The target is a DUF413 domain-containing protein from Oceanospirillales, possibly a single domain of it: METLVGLNKTEFFPYYDDMHFPYGFARSGYFTKRQAEILTSYGRHLRELWTEEVLPKNKVEKSFVKVCQGKAAAESEIEKTWLAYLGAVKQVTSTMYTSYWHDVDDSTTEHID

The starting binder is a nanobody (VHH) of 125 residues: QVQLVESGGGSVQAGGSLRLSCAASGSWDFVKMYGWFRQAPGKEREGVAALDRFSRSTYYANSVKGRFTVSLDNAKNTVYLQMNSLKPEDTALYYCAATFVAAANDLDPSGYDYWGQGTQVTVSA

Predicted complex (target, then binder):
């Protein structure tokens, strides 16, 4: 996949989230194929910007950070993809919690798979 | 899933201090914002303090500035609310909240997805 404007492709360090999506982004049902490609190729860099481990260097990255801070609505493909990812993480966690409903006994919200 | 468990509430006389704790578990590494909220009987839930976990920036309601301090212990995944110079008006059920995406107003409860069960703070005159 070609480099998006202002972002470095991380071919040697693809991004995965095995905790929430153990079969990958594309097979999860939460992402389009394009969104899954963006997350895999750019997710590490997007996460570093989201966590503020690195400072934004250009207009694309500065816009992304503003969206993550709640200061602007998502407009770009990478902004929409990252927010969709965070939304999917919330939805997977909620679904897993709801799916583990039990009548009684030793159920726990974190350790039931 | 983010679980939030508050502790540290109780009764104290006006002018006293309490420290609330909120232990986070689950997908805590996705939390960007922690917030402290309170609800007194007959009132709407209101924001008290918030902390951006990534930048460590803090935000306070005007009614508590200078008296309350929010902080984070990363090693324990625990957020604290130090409440000094307490007033009877601070009496309320206090909630810890968390979210993955910041909103324009980080003291607005509608911006938070995960909530604890609350801990009661009672300040007598």
């Amino acid at each position: 996949m070609e480099t998006l404007v202002g972002l470095n492709k991380t071919e040697f360090f693809p991004y995965y989230d095995d905790m929430h999506f153990p079969y990958g982004f594309a097979r999860s049902g939460y992402f389009t194929k394009r969104q899954a490609e963006i997350l895999t190729s750019y997710g590490r860099h997007l996460r570093e910007l989201w966590t503020e481990e690195v400072l934004p260097k250009n207009k694309v990255e500065k816009s992304f950070v503003k969206v993550c801070q709640g200061k602007a609505a998502a407009e770009s493909e990478i902004e929409k993809t990252w927010l969709a990812y965070l939304g999917a993480v919330k939805q997977v966690t909620s679904t897993m919690y709801t799916s583990y409903w039990h009548d009684v006994d030793d159920s726990t919200t974190e350790h039931i798979d | 899933q983010v679980q939030l468990v508050e502790s540290g509430g109780g009764s104290v006389q006006a002018g006293g201090s309490l420290r609330l704790s909120c232990a986070a578990s689950g997908s805590w590494d996705f939390v960007k914002m922690y917030g402290w909220f309170r609800q007194a009987p007959g009132k709407e839930r209101e924001g008290v303090a918030a902390l951006d976990r990534f930048s460590r920036s803090t935000y306070y309601a005007n009614s508590v500035k200078g008296r309350f301090t929010v902080s984070l212990d990363n090693a324990k995944n625990t957020v604290y609310l130090q409440m000094n110079s307490l007033k009877p008006e601070d009496t309320a059920l206090y909630y810890c909240a968390a979210t993955f995406v910041a909103a324009a107003n980080d003291l607005d409860p509608s911006g938070y997805d995960y909530w604890g069960q609350g801990t009661q703070v009672t300040v007598s005159a």

Numbering runs sequentially along each chain and follows no antibody scheme. Every structure and effect described here is computed, and none rests on a binding measurement.

The site is largely helical. The target offers a hydrophobic surface made of Trp50, Leu83, Tyr85, Leu86 and Val89, together with His20, the charged residues Arg47, Glu52 and Lys90, and a stretch from Cys68 to Ala73 where a helix runs into a loop.

In the starting model, the binder's CDR1 places Phe30 on the hydrophobic surface and pairs Asp29 and Lys32 with target Arg47 and Glu52, respectively. CDR2 rests Phe54 against target Trp50 and Thr51, while CDR3 reaches target residues including Gln69, Leu83 and Lys90. Each trial mutates the parent, meaning the best design so far, and is judged against it.

Trial 1 combines S55P in CDR2 with A103P in CDR3 and is predicted to be deleterious. Pro55 presses against target Glu52, which the serine only grazes, and Pro103 gives up the alanine's faint contact with target Gln69 and Gly70. Binder Asp52 no longer sits near the like charge of target Glu52, but binder Lys32 also loses its salt bridge to that glutamate. The broken bridge may explain the loss, although neither proline can be singled out.

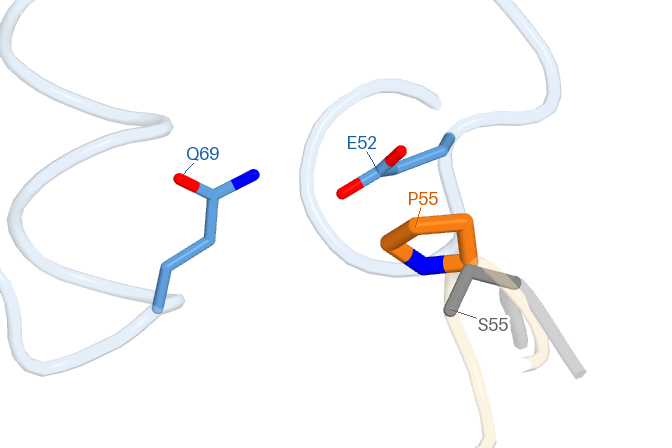
S55P is shown with target Glu52 and Gln69, with the old side chain in gray, the new one in orange and target residues in blue. Only one of the repeated predictions is pictured each time, with dashes for its possible hydrogen bonds; the text goes by what most predictions agree on, which may be fewer bonds.

Trial 2, F54Y in CDR2 with Y114D in CDR3, gives a large predicted loss. In the parent, Phe54 lies against target Trp50 and Thr51, and Tyr114 against target Lys90. The mutant cannot be placed reliably on the target, so its contacts are unknown. An added hydroxyl at 54 could be costly to bury, and aspartate at 114 removes an aromatic surface, but both explanations are conjecture.

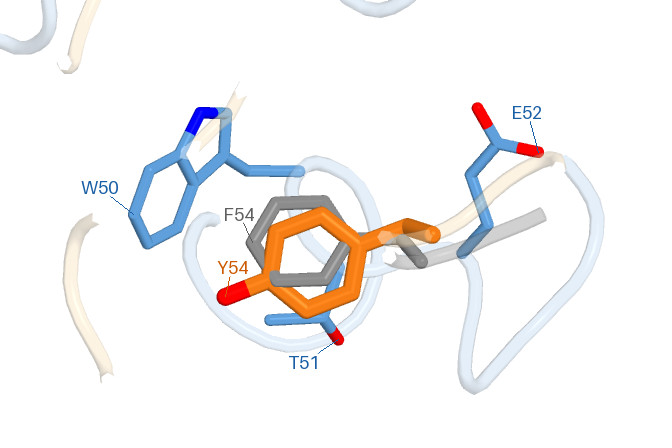
F54Y is shown with target Trp50, Thr51 and Glu52.

Trial 3 makes the single CDR1 mutation K32R, which is predicted to be beneficial. Arginine keeps the lysine's salt bridge to target Glu52 and its contact with Gln69, and adds hydrogen bonds to the backbone of target Trp50 and Cys68. The close approach of binder Asp52 to target Glu52 also disappears. A guanidinium group carries the same charge as lysine's amine but spreads its hydrogen-bond donors more widely, which probably suits a place offering both a carboxylate and backbone carbonyls. This design becomes the parent.

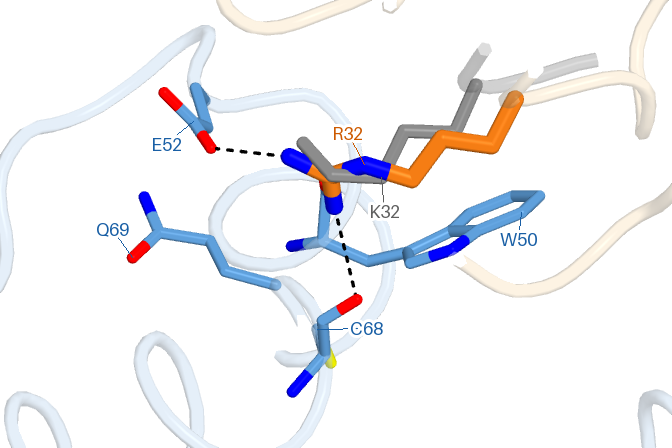
K32R is shown with target Trp50, Glu52, Cys68 and Gln69.

Trial 4 pairs D29Q with F54T, and the mutant is predicted to bind far more weakly. Neutral glutamine cannot reproduce the salt bridge from binder Asp29 to target Arg47, and threonine offers much less surface than phenylalanine for covering target Trp50 and Thr51. Either change could matter, and there is no trustworthy model of the complex to tell them apart.

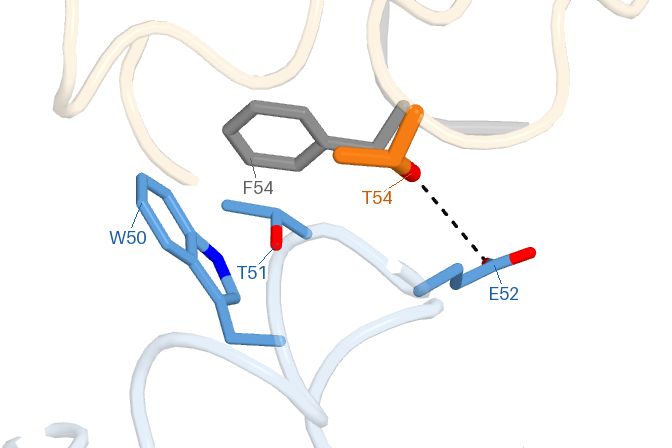
F54T is shown beside target Trp50, Thr51 and Glu52.

Trial 5 introduces R32A alone, and the predicted effect is strongly negative. No dependable binding arrangement emerges. A methyl group can supply neither the arginine's salt bridge to target Glu52 nor its hydrogen bonds to the target backbone. Since nothing else is mutated, the loss belongs to position 32, which appears to act as an anchor.

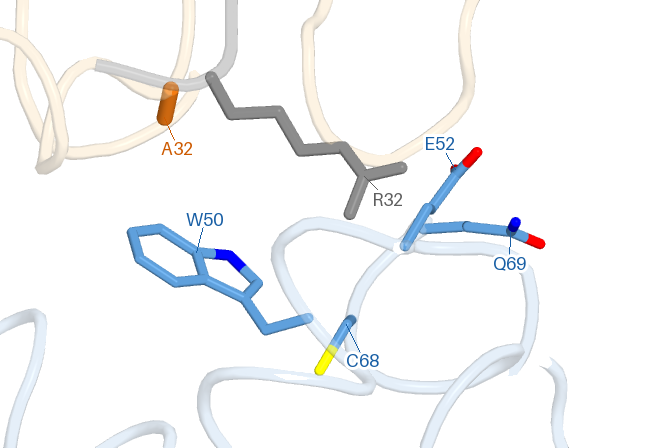
R32A is shown with target Trp50, Glu52, Cys68 and Gln69.

Trial 6 brings together F30W in CDR1 and A104L and D106H in CDR3, for a predicted gain. Trp30 lays a larger ring against the same target residues as phenylalanine: His20, Trp50, Tyr85, Leu86 and Val89. Leu104 reaches target Lys71 and Ala72, whereas alanine only brushes Gly70. His106 forms a hydrogen bond to the backbone of target Gln69, where the aspartate has no lasting partner.

Elsewhere, binder Val101 gains contact with target Leu86, binder Arg32 loses its hydrogen bond to target Cys68, and binder Asp52 again lies near target Glu52. Fuller packing and the new hydrogen bond plausibly outweigh these costs, but the credit cannot be divided. All three mutations are carried forward.

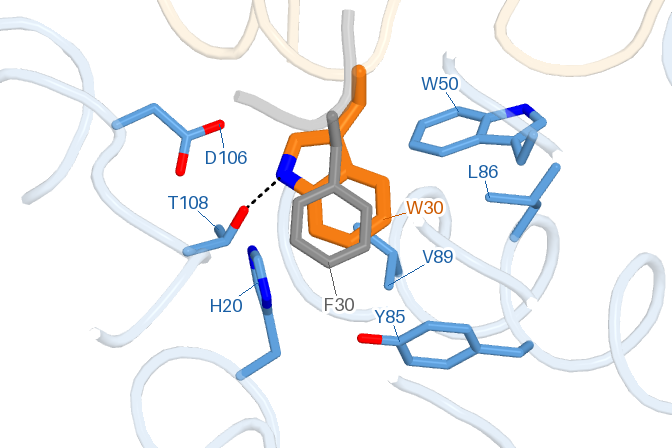
F30W is shown among target residues including His20, Trp50, Tyr85, Leu86 and Val89.

Trial 7 changes CDR3 with V101I and A103G, and the design is predicted to bind more tightly. The parent's Val101 touches target Leu86, while isoleucine, larger by one carbon, spans both Leu83 and Leu86. Position 103 only skims target Gly70 with either residue. Better hydrophobic contact is the visible explanation, though glycine could also help by freeing the loop's backbone. Both mutations enter the parent.

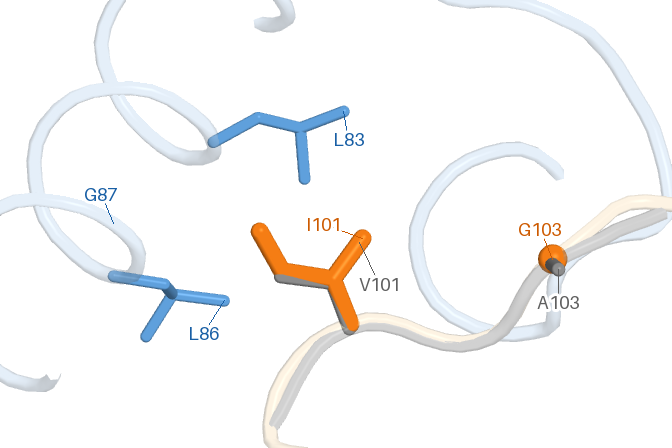
V101I and A103G are shown with target Leu83, Leu86 and Gly87.

Trial 8, W30Q with D113E, is predicted to be strongly deleterious. In the parent, Trp30 nestles among target His20, Arg47, Trp50, Tyr85, Leu86 and Val89, whereas glutamine makes only glancing contact with His20, Trp50 and Val89. In CDR3, Glu113 preserves the aspartate's packing and salt bridge with target Lys90. The backbone hydrogen bond between binder Gln1 and target Thr93 is lost. The likeliest cause is a smaller, polar side chain leaving the hydrophobic patch uncovered, although W30Q is not tested alone.

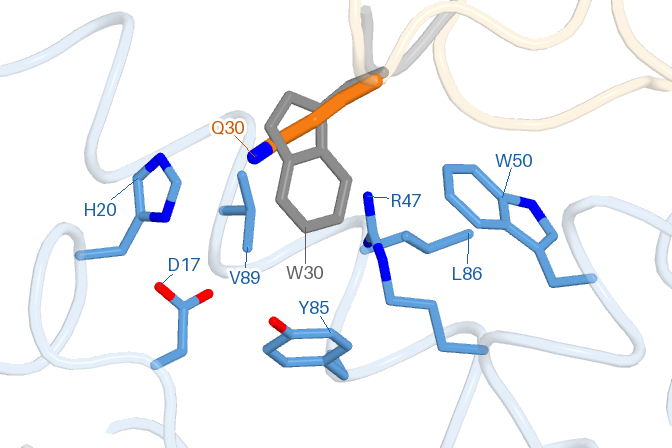
W30Q is shown with target residues including His20, Arg47, Trp50, Tyr85, Leu86 and Val89.

Trial 9 makes G103S, which is predicted to be neutral. Serine, like glycine, scarcely reaches target Gly70. This suggests that glycine's unusual backbone freedom is not essential here and that another small residue can serve. The parent keeps Gly103.

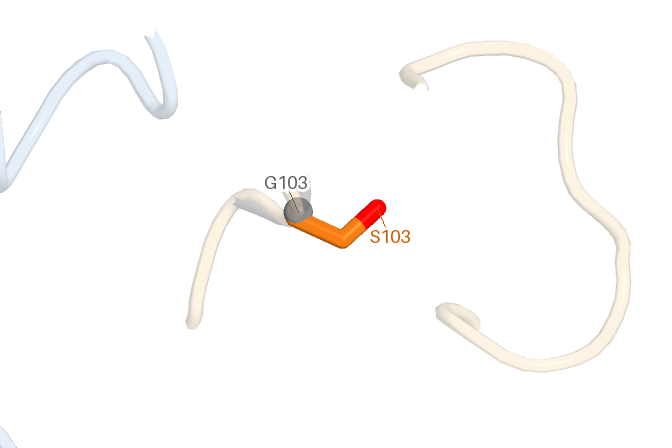
G103S is shown with no target residue near enough to be drawn.

Trial 10 combines R32F with I101E and is predicted to bind much worse. The nanobody sits differently on the target: Phe32 meets target Lys90 in place of the arginine's partners around Glu52, and Glu101 lies against target Tyr97 instead of Leu83 and Leu86. One mutation removes a charge from a polar site and the other brings a charge to a nonpolar one, so both may disfavor the original arrangement.

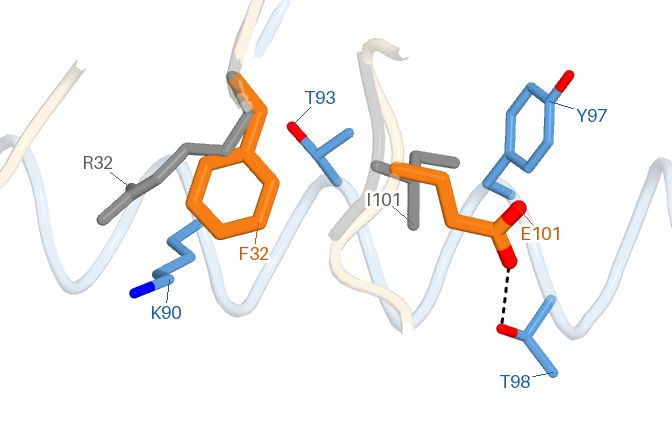
R32F and I101E are shown with target Lys90, Thr93, Tyr97 and Thr98, with the parent superimposed on the new pose.

Trial 11 tests R32Y by itself, and the result is a large predicted loss. The binding geometry shifts again, with Tyr32 touching and hydrogen bonding to target Lys90. The arginine's interactions with target Trp50, Glu52, Cys68 and Gln69 are gone. Bulk and a hydroxyl group thus seem unable to replace a long, positively charged side chain.

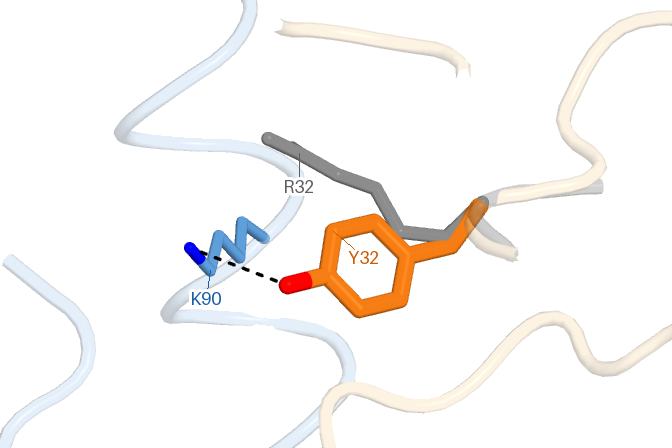
R32Y is shown with target Lys90, with the parent superimposed on the new pose.

Trial 12 makes W28T in CDR1 with L104M and N105D in CDR3, and the predicted effect is neutral. Positions 28 and 105 have no persistent contact with the target before or after, and Met104 rests on target Ala72 as leucine does. Even a tryptophan can apparently be replaced at little cost when it lies outside the interface. None of these mutations is retained.

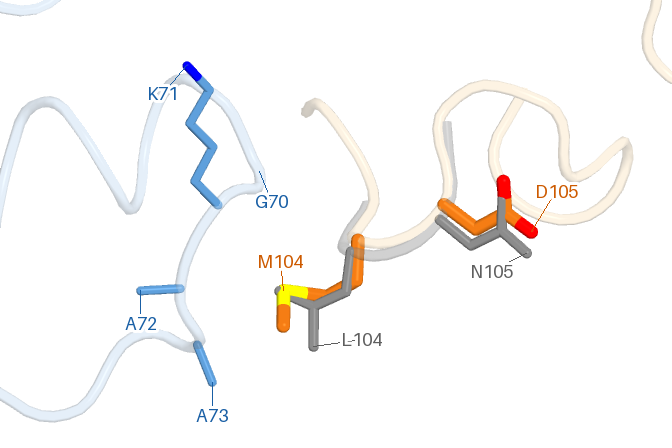
L104M and N105D are shown beside the target loop from Gly70 to Ala73.

Trial 13 places I101P, L104T and Y114H in CDR3, with a strongly negative predicted effect. In the parent, Ile101 covers target Leu83 and Leu86, Leu104 meets target Ala72, and Tyr114 only lightly touches target Lys90 and Thr93. The mutant complex is too uncertain for its contacts to be read. Proline may distort the loop and threonine may weaken its nonpolar packing, but the cause remains unresolved.

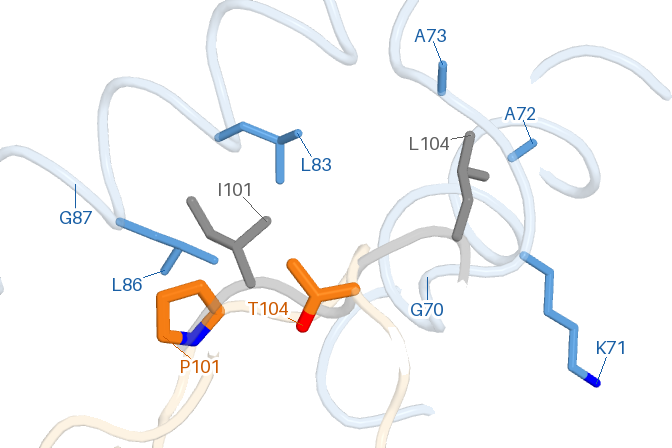
I101P and L104T are shown with target Gly70 to Ala73, Leu83, Leu86 and Gly87.

Trial 14 isolates L104M and leaves predicted binding essentially unchanged. Methionine maintains the contact with target Ala72, while binder Phe54 loses its contact with target Glu52 at no evident cost. As in trial 12, either of these similarly sized nonpolar side chains seems adequate. Leu104 stays in the parent.

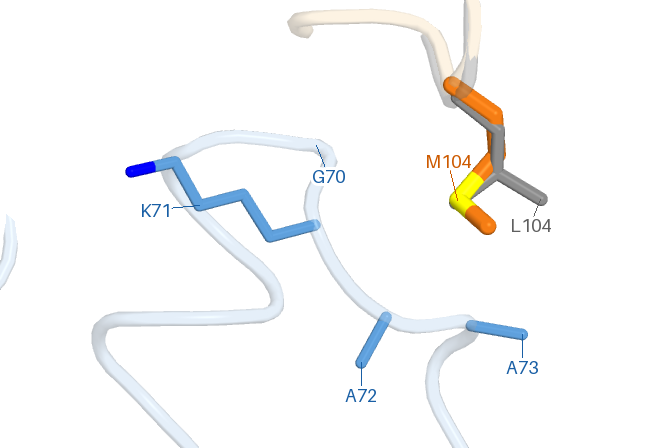
L104M is shown with target Gly70, Lys71, Ala72 and Ala73.

Trial 15, S27P in CDR1, is predicted to be neutral. Proline sits against target Thr93, which the parent's serine hardly reaches, but the backbone hydrogen bond between binder Gln1 and that threonine disappears. The two changes may offset each other, and the parent keeps Ser27.

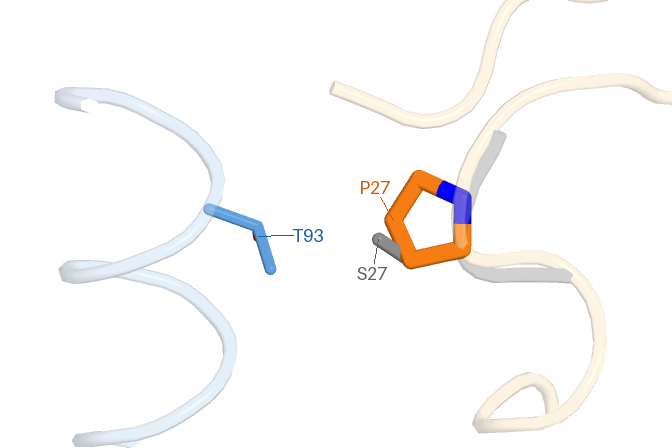
S27P is shown beside target Thr93.

Trial 16 combines R32V, F54R and D113Y and is predicted to bind far more weakly. Valine cannot make the polar interactions of Arg32, arginine replaces the ring lying on target Trp50, Thr51 and Glu52, and tyrosine lacks the charge that pairs with target Lys90. The modelling yields no credible placement for this mutant. Earlier trials suggest that losing Arg32 could be enough, so little can be concluded about the other two mutations.

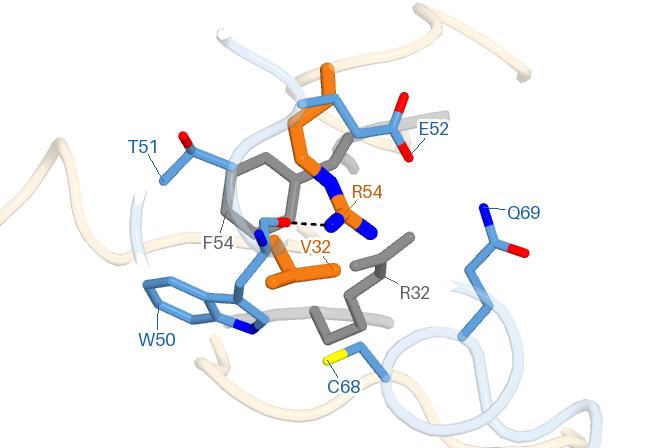
F54R and R32V are shown with target Trp50, Thr51, Glu52, Cys68 and Gln69.

The best design overall is the one from trial 7, carrying F30W, K32R, V101I, A103G, A104L and D106H. It is predicted to bind far better than the starting nanobody, and its interface is modelled with confidence.

Its sequence is: QVQLVESGGGSVQAGGSLRLSCAASGSWDWVRMYGWFRQAPGKEREGVAALDRFSRSTYYANSVKGRFTVSLDNAKNTVYLQMNSLKPEDTALYYCAATFIAGLNHLDPSGYDYWGQGTQVTVSA

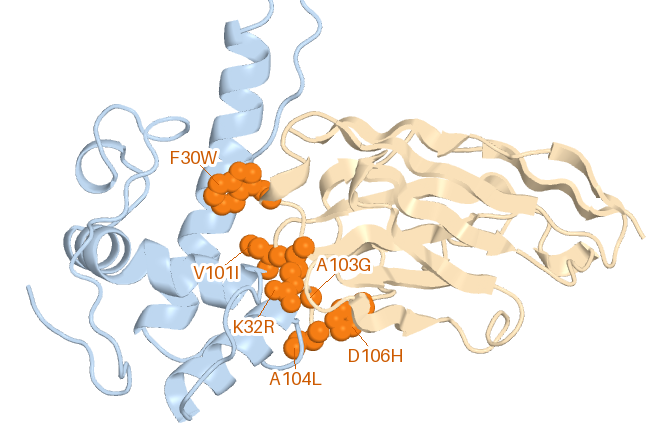
The whole final complex is shown with the target in pale blue, the binder in pale orange and the side chains that differ from the start as orange spheres.

Against this target, the predictions most clearly favor a long, positive side chain at binder position 32. Arginine does best, pairing with target Glu52 and hydrogen bonding to the backbone of Trp50. They also favor a large aromatic residue at 30 for the patch around target Trp50, Tyr85 and Val89, and an aliphatic residue such as isoleucine at 101 for target Leu83 and Leu86, though both preferences come from combined mutations.

The rest of the modelled interface points to phenylalanine at binder positions 54 and 100, an acidic residue at 113 facing target Lys90, leucine or methionine at 104 against target Ala72, and a hydrogen-bonding residue such as histidine at 106 for the backbone of target Gln69. Phe100 is never varied, and Phe54 is never varied alone. Binder positions 27, 28, 103 and 105 appear to allow some freedom.

The predictions argue against small or aromatic uncharged residues at 32. More tentatively, they argue against a smaller polar residue at 30, glutamate or proline at 101, replacing Phe54, and prolines at 55 and 103 together. The favored binder keeps the target's hydrophobic surface covered while supplying opposite charges to its Glu52 and Lys90.